A minibinder against the UPF0102 protein BAA01_08115

The target is BAA01_08115, a UPF0102 family protein from Bacillaceae. Its binding site is the exposed edge of a β-strand near the C-terminus, together with a neighboring helix and loops.

Target sequence: MKSVTRKTSGRQQTGKDGEELARRYLLEQGYAIRDVNWRGRRGELDVVAERDGMLIIVEVRTRRTHGFGTAREAVDRRKLLQVRRVAEEYVARQRLFSMPLRLDVIAIEWQGKKPFLQHLQGVDFA

Starting binder, 64 residues: MKKYKKEANGYTFYLYEDENLITFLVDKPEGGKKPKNFLEAYENGELPEELKEFFDKRIKKFLR

The two are predicted to dock like this:
């Protein structure tokens, strides 16, 4: 199956590299990429993907820190609520009302040149 | 490419290491168990011993 991949038009170098890595990872895992850096009225979606008839909104988090001061939080609840609202806007504009929606986080830690990627599927708001 | 797989508590853990990327993925849990952030649990000392041993051996070296 062919996947559509769009280059990210990035402003920030580190975030752009992480998003490109996340998209390549998703394609290798069998996801199709629908959109990248999609802008709605209420915010932006990093990656919009699809697999098995499910719409998957992926928030990509990139850090170059050694984990100092924080765990790799899958989820800032306030941020994920914002992401869900933007995802609902995407669904409305693309007329995808029948697709189940899932929110994922991909966390990338840069340790020199070799990244460590964690994929958290179906992050929970409650 | 190095590939490690661990099955425990209805979860399947994958670690892939190649020249340019280390990937950590937890596959869909059996029986409808909730997704869980196992790296956070490991960092907080909350993993069961079997999983702690797997993380110590295979994953810890990538978490600093």
């Amino acid at each position: 199956m062919k996947s559509v991949t769009r280059k990210t038009s990035g402003r920030q170098q580190t975030g752009k590299d992480g998003e490109e890595l996340a998209r390549r990872y998703l394609l290798e895992q069998g996801y199709a990429i629908r959109d990248v850096n999609w802008r709605g009225r209420r915010g932006e979606l990093d990656v919009v993907a699809e697999r098995d008839g499910m719409l998957i909104i992926v928030e990509v988090r990139t850090r170059r820190t050694h984990g100092f001061g924080t765990a790799r939080e899958a989820v800032d609840r306030r941020k994920l609520l914002q992401v869900r609202r933007v995802a609902e806007e995407y669904v409305a504009r693309q007329r995808l009302f029948s697709m189940p929606l899932r929110l994922d986080v991909i966390a990338i830690e840069w340790q020199g040149k070799k990244p460590f990627l964690q994929h958290l599927q179906g992050v929970d708001f409650a | 490419m190095k590939k490690y797989k661990k099955e425990a508590n209805g979860y399947t853990f994958y670690l892939y290491e190649d020249e340019n990327l280390i990937t950590f993925l937890v596959d869909k849990p059996e029986g409808g168990k909730k997704p869980k952030n196992f790296l956070e649990a490991y960092e907080n000392g909350e993993l069961p011993e079997e999983l702690k041993e797997f993380f110590d051996k295979r994953i810890k070296k990538f978490l600093r």

The binder lays its third strand along this edge, with Ile22 and Phe24 forming backbone hydrogen bonds to target Pro115, Leu117 and His119. However plausible they seem, all structures and binding effects described here are computed, and none has been measured. Each design is made from the best one so far, called the baseline, and is compared with it.

Design 1. Binder Leu25, which rests on target His119, changes to Phe, and binder Leu63, which rests on target Phe116, changes to Glu. The pair is predicted to destabilize the complex greatly, and neither is kept. No reliable bound arrangement emerges. The ring may crowd the paired strands, or the charge may suit an aromatic surface poorly, but the two effects cannot be separated.

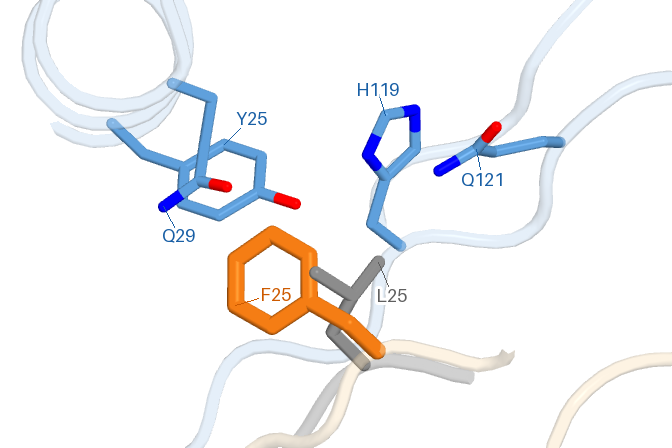
Binder Leu25 to Phe is overlaid on the baseline pose near target Tyr25, Gln29, His119 and Gln121, with the old side chain gray, the new one orange and target residues blue. Only one of the repeated predictions is pictured each time, with dashes for its possible hydrogen bonds; a bond that most other predictions lack is treated as absent in the text.

Design 2. The substitution is Lys52 to Glu, in the binder's second helix, where the lysine has no lasting contact with the target. This design is predicted to bind much more weakly and is dropped. Its position on the target is uncertain, and direct contacts do not explain the loss.

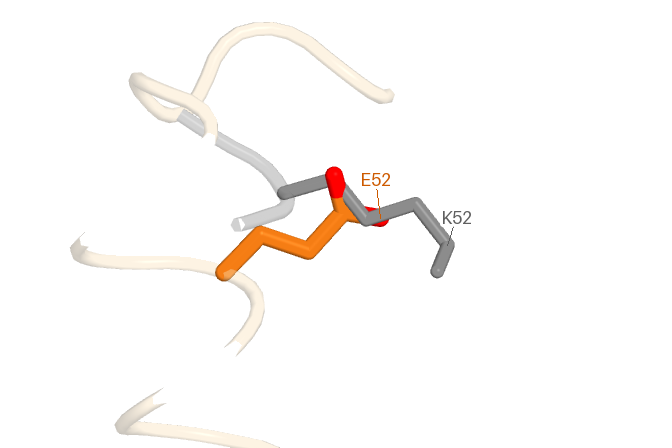
Binder Lys52 to Glu is overlaid on the baseline pose, with no target residue close enough to draw.

Design 3. Three binder substitutions come together: Ile22 to Val, Val26 to Ile and Glu43 to Gln. Ile22 lies against target Lys114 and Phe116, Val26 has no regular partner, and Glu43 forms a salt bridge with target Arg72. The set is predicted to destabilize the complex, so the baseline stands. No dependable pose results. Shortening residue 22 may remove useful packing, although any of the three could be responsible.

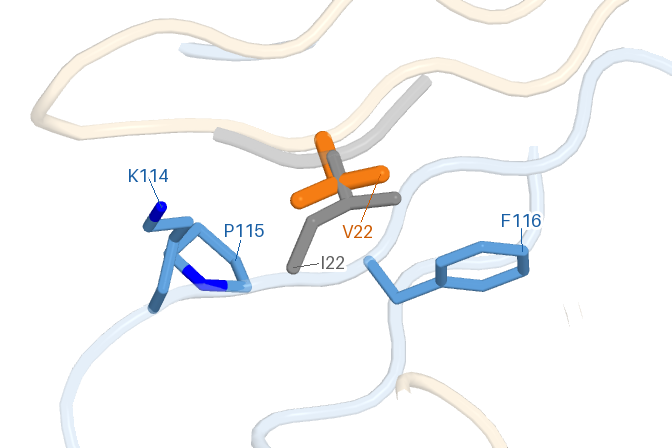
Binder Ile22 to Val appears beside target Lys114, Pro115 and Phe116.

Design 4. Binder Leu21, which begins the pairing strand and meets Pro115 and Leu21 of the target, changes to Phe. The variant is predicted to bind far more weakly, and leucine stays. The binder can no longer be placed with confidence, perhaps because a rigid ring does not fit where the smaller, more flexible leucine does.

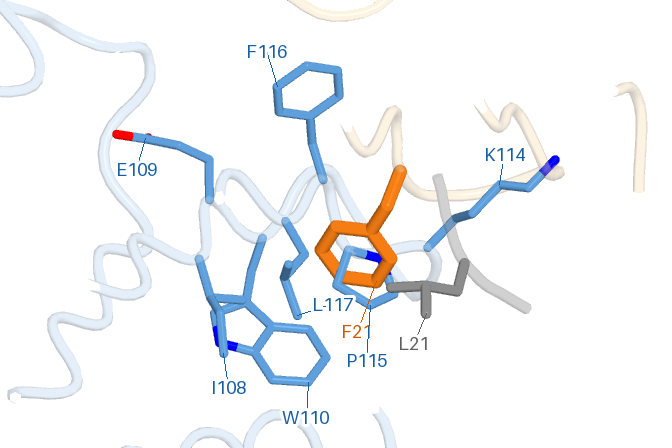
Binder Leu21 to Phe is overlaid on the baseline pose near target Trp110, Pro115 and Leu117.

Design 5. Binder Tyr16 and Leu25 both change to Ile. The tyrosine, in the second strand, makes no persistent target contact, while the leucine meets target His119. Together they are predicted to stabilize the complex, and both enter the baseline. Ile25 now lies on target Tyr25, while Ile16 remains outside the interface. Binder Val26 gains a backbone hydrogen bond to target His119 and packing against Leu120, and binder Glu19 bonds to target Lys114. The salt bridge to target Arg72 and a hydrogen bond to Gln111 are lost. Isoleucine's preference for β-strands may help extend the pairing, but neither substitution can be credited alone.

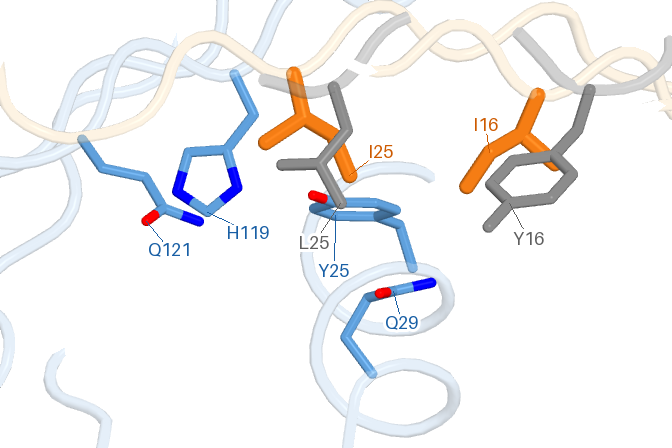
Binder Leu25 to Ile and Tyr16 to Ile are shown with target Tyr25, Gln29, His119 and Gln121.

Design 6. Lys36, a binder loop residue that grazes target Leu120, changes to Asp. The result is predicted to bind more weakly and is set aside. The aspartate only brushes target Val75 and Leu120. Nearby, binder Pro35 loses contact with target Val123 and binder Asn37 loses its hydrogen bond to target Gln118; binder Glu19 also loses its bond. The charge reversal may shift the loop.

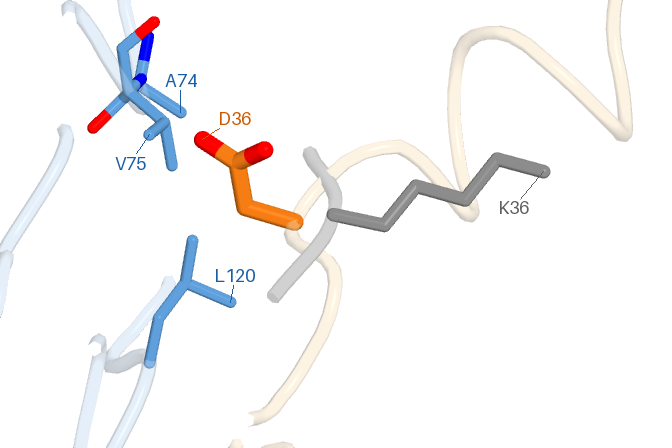
Binder Lys36 to Asp is shown near target Ala74, Val75 and Leu120.

Design 7. In the same binder loop, Gly32, which has no consistent target partner, changes to Ala. The added methyl group is predicted to destabilize the complex, so glycine remains. Ala32 finds no partner either. Binder Lys28 gains a hydrogen bond to target Gly122, but binder Asn37 and Ile59 lose their contacts with target Gln118 and Phe116, respectively. The loop may need glycine's backbone freedom.

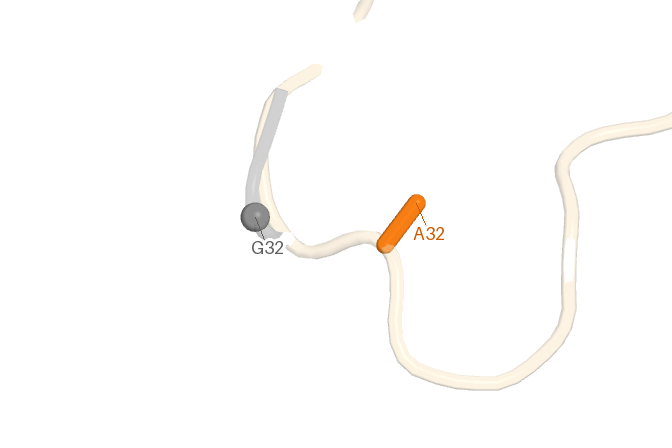
Binder Gly32 to Ala is shown with no target residue in drawing range.

Design 8. Binder Lys28, lying along target Gln121 and Gly122 just beyond the pairing strand, changes to Phe. This design is predicted to bind much more weakly and is discarded. It yields no trustworthy pose. A flexible chain with a polar tip probably suits this patch of amide groups better than an aromatic ring does.

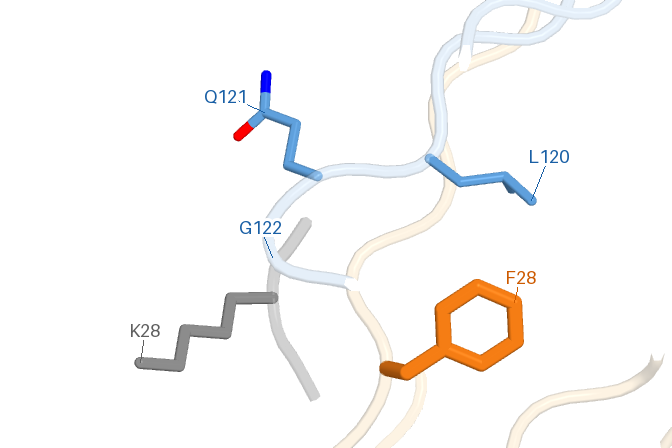
Binder Lys28 to Phe is overlaid on the baseline pose beside target Leu120, Gln121 and Gly122.

Design 9. Binder Phe24, whose ring lies against target Phe116 and Gln118 midway along the paired strands, changes to Val. The substitution is predicted to destabilize the complex severely and is not kept. The binding geometry becomes uncertain. Although valine favors strands, it is probably too short to replace the ring's packing.

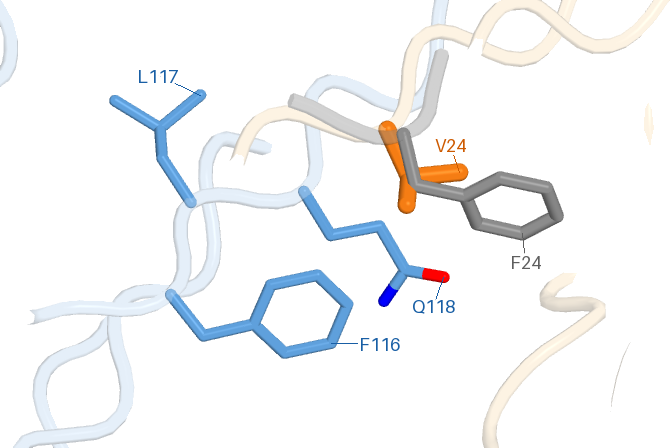
Binder Phe24 to Val appears with target Phe116, Leu117 and Gln118.

Design 10. Binder Thr23, which faces target Tyr25 from the pairing strand, changes to Ala. The design is predicted to bind more tightly and becomes the baseline. Alanine keeps the tyrosine contact, and binder Ile25 now also reaches target His119. Against this, binder Glu19 and Leu21 lose contacts with target Lys114 and Pro115, and binder Asp18 approaches the like charge of target Glu28. A smaller, nonpolar side chain may let the strand settle better against the target helix.

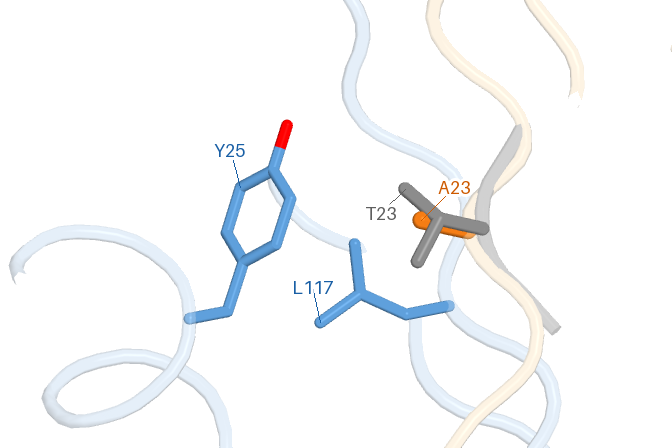
Binder Thr23 to Ala is shown beside target Tyr25 and Leu117.

Design 11. Glu40, in the binder's first helix and in slight contact with target Arg72, Glu73 and Ala74, changes to Asp. Shortening this side chain is predicted to destabilize the complex greatly, and the baseline is unchanged. No convincing pose is available to explain the loss. Aspartate's lower helix propensity may be a cost that nothing offsets in this setting.

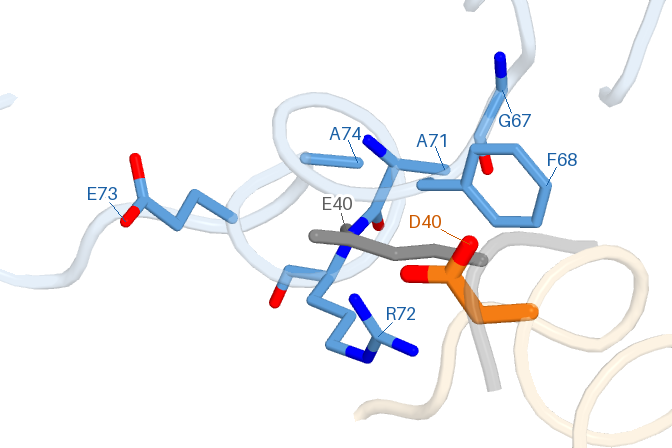
Binder Glu40 to Asp is shown near target Phe68, Arg72, Glu73 and Ala74.

Design 12. Binder Glu43 changes to Leu. In the baseline, this helix residue forms a salt bridge with target Arg63 but also sits near the negative target Glu109. The leucine variant is predicted to bind more tightly and is carried forward. Leu43 only skims target Gln111. Binder Phe38 gains packing against target Leu120, while binder Phe62 and Leu63 leave target Phe116. Relief of charge repulsion, with leucine's liking for helices, may outweigh the lost salt bridge. Glutamine also removes this charge in design 3, but its companions there obscure the effect.

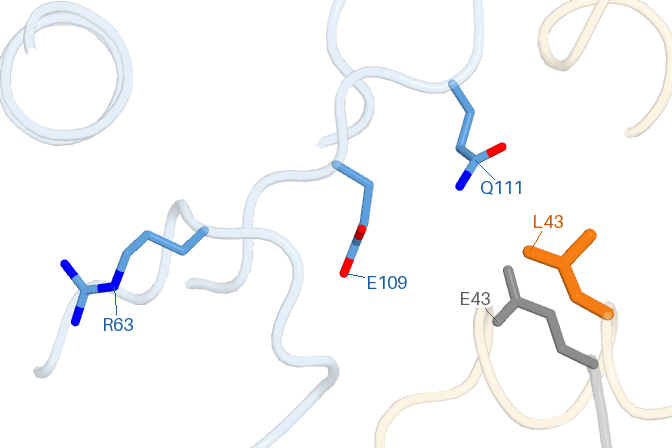
Binder Glu43 to Leu appears with target Arg63, Glu109 and Gln111.

Design 13. Binder Glu40 to Asp is repeated on the new baseline, where the glutamate lightly touches target Gly69 and Ala71. The design is predicted to bind more weakly and is not adopted. Asp40 forms a salt bridge with target Arg63 and rests on Ala71, so the contacts do not account for the outcome. A new ion pair need not bring a net gain.

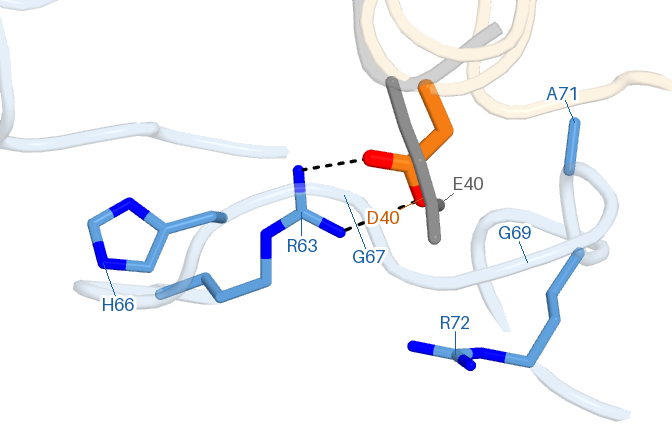
Binder Glu40 to Asp is shown with target Arg63, Gly69 and Ala71.

Design 14. The binder takes Lys34 to Ile, Lys36 to Asp and Glu40 to Asp. Lys34 has no settled target contact, Lys36 grazes target Gln118 and Leu120, and Glu40 grazes target Gly69 and Ala71. The combination is predicted to stabilize the complex, and all three join the baseline. Ile34 covers target Leu120, Asp36 brushes target Glu73 and Leu120, and Asp40 pairs with target Arg63 while lying against Phe68. Binder Lys28 trades a hydrogen bond to target Gln121 for one to Gly122, and some packing on target Gln118 and Val123 is lost. Since each aspartate is unfavorable alone on earlier or matching baselines, the nonpolar contact of Ile34 is a plausible source of the gain. That substitution is not tested alone, however, and the three may cooperate.

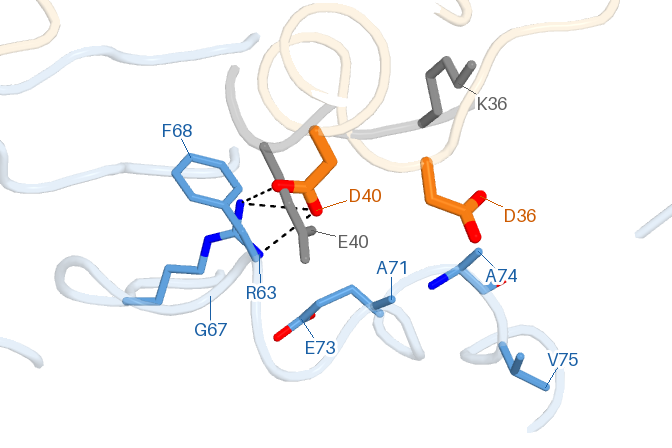
Binder Lys36 to Asp and Glu40 to Asp are shown near target Arg63, Phe68, Ala71 and Glu73.

Design 15. Binder Phe24, still resting on target Phe116, changes to Thr. This variant is predicted to bind far more weakly, so phenylalanine stays. Thr24 keeps the backbone bonds to target Leu117 and His119, and binder Ala23 gains contact with Leu117, but the ring's packing is gone. Together with the valine result, this suggests that strand pairing alone is insufficient here.

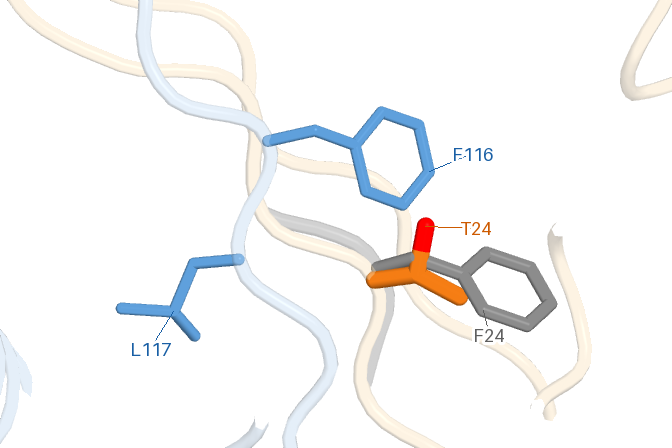
Binder Phe24 to Thr appears beside target Phe116 and Leu117.

Design 16. Binder Asp36, in marginal contact with target Glu73 and Leu120, changes to Trp. The substitution is predicted to destabilize the complex strongly and is dropped. The indole lies against target Arg61 and Arg72, yet this added contact brings no benefit. Its bulk may strain the loop, or a negative charge may better suit the nearby arginines.

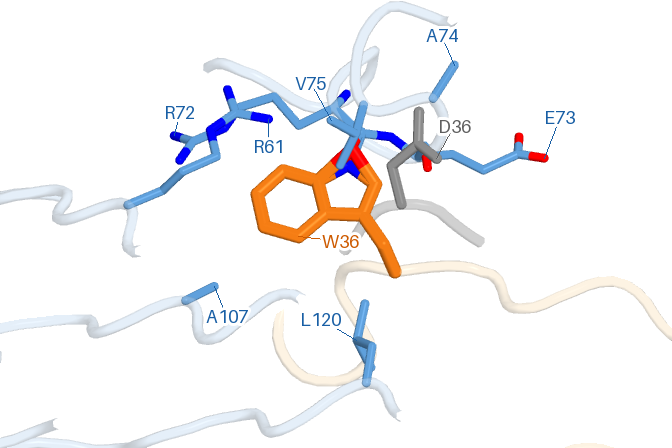
Binder Asp36 to Trp is shown with target Arg61, Arg72, Glu73 and Leu120.

The best overall is design 14, which has a confidently modelled interface and is predicted to bind far more tightly than the starting binder. It carries Tyr16 to Ile, Thr23 to Ala, Leu25 to Ile, Lys34 to Ile, Lys36 to Asp, Glu40 to Asp and Glu43 to Leu.

Final sequence: MKKYKKEANGYTFYLIEDENLIAFIVDKPEGGKIPDNFLDAYLNGELPEELKEFFDKRIKKFLR

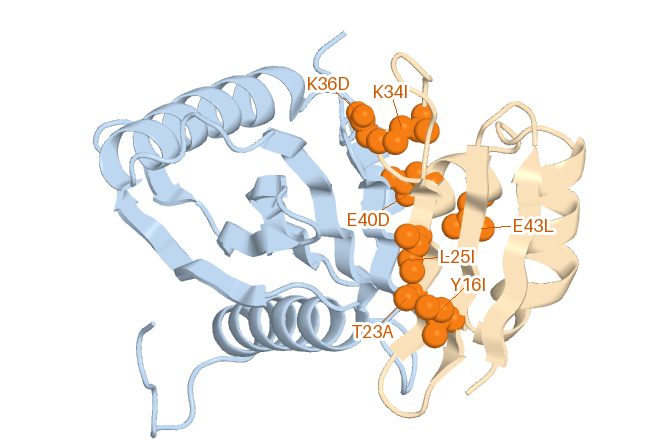
The whole final complex shows the target in pale blue and the binder in pale orange, with side chains that differ from the start as orange spheres.

The predictions favor a binder whose residues 22 to 26 pair with the target backbone from Pro115 to Gln121, with nonpolar packing on both faces. On one face, binder Ile22 and the aromatic Phe24 cover target Phe116, helped by Leu39 and Ile59, while binder Val26, Ile34 and Phe38 surround target Leu120. On the other, the target helix bearing Tyr25 is best met by leucine at binder position 21, a small alanine at 23 and isoleucine at 25.

At the rim, the favored binder keeps Glu17 for a salt bridge with target Lys114, retains Lys28 and Gly32 in the loop, and sets the uncharged Leu43 against target Phe68. Binder Asp40, paired with target Arg63, and Asp36 are favored only in the combination with Ile34. The predictions argue against large rings at binder positions 21, 28 and 36, short side chains at 24, and charge reversal at 52.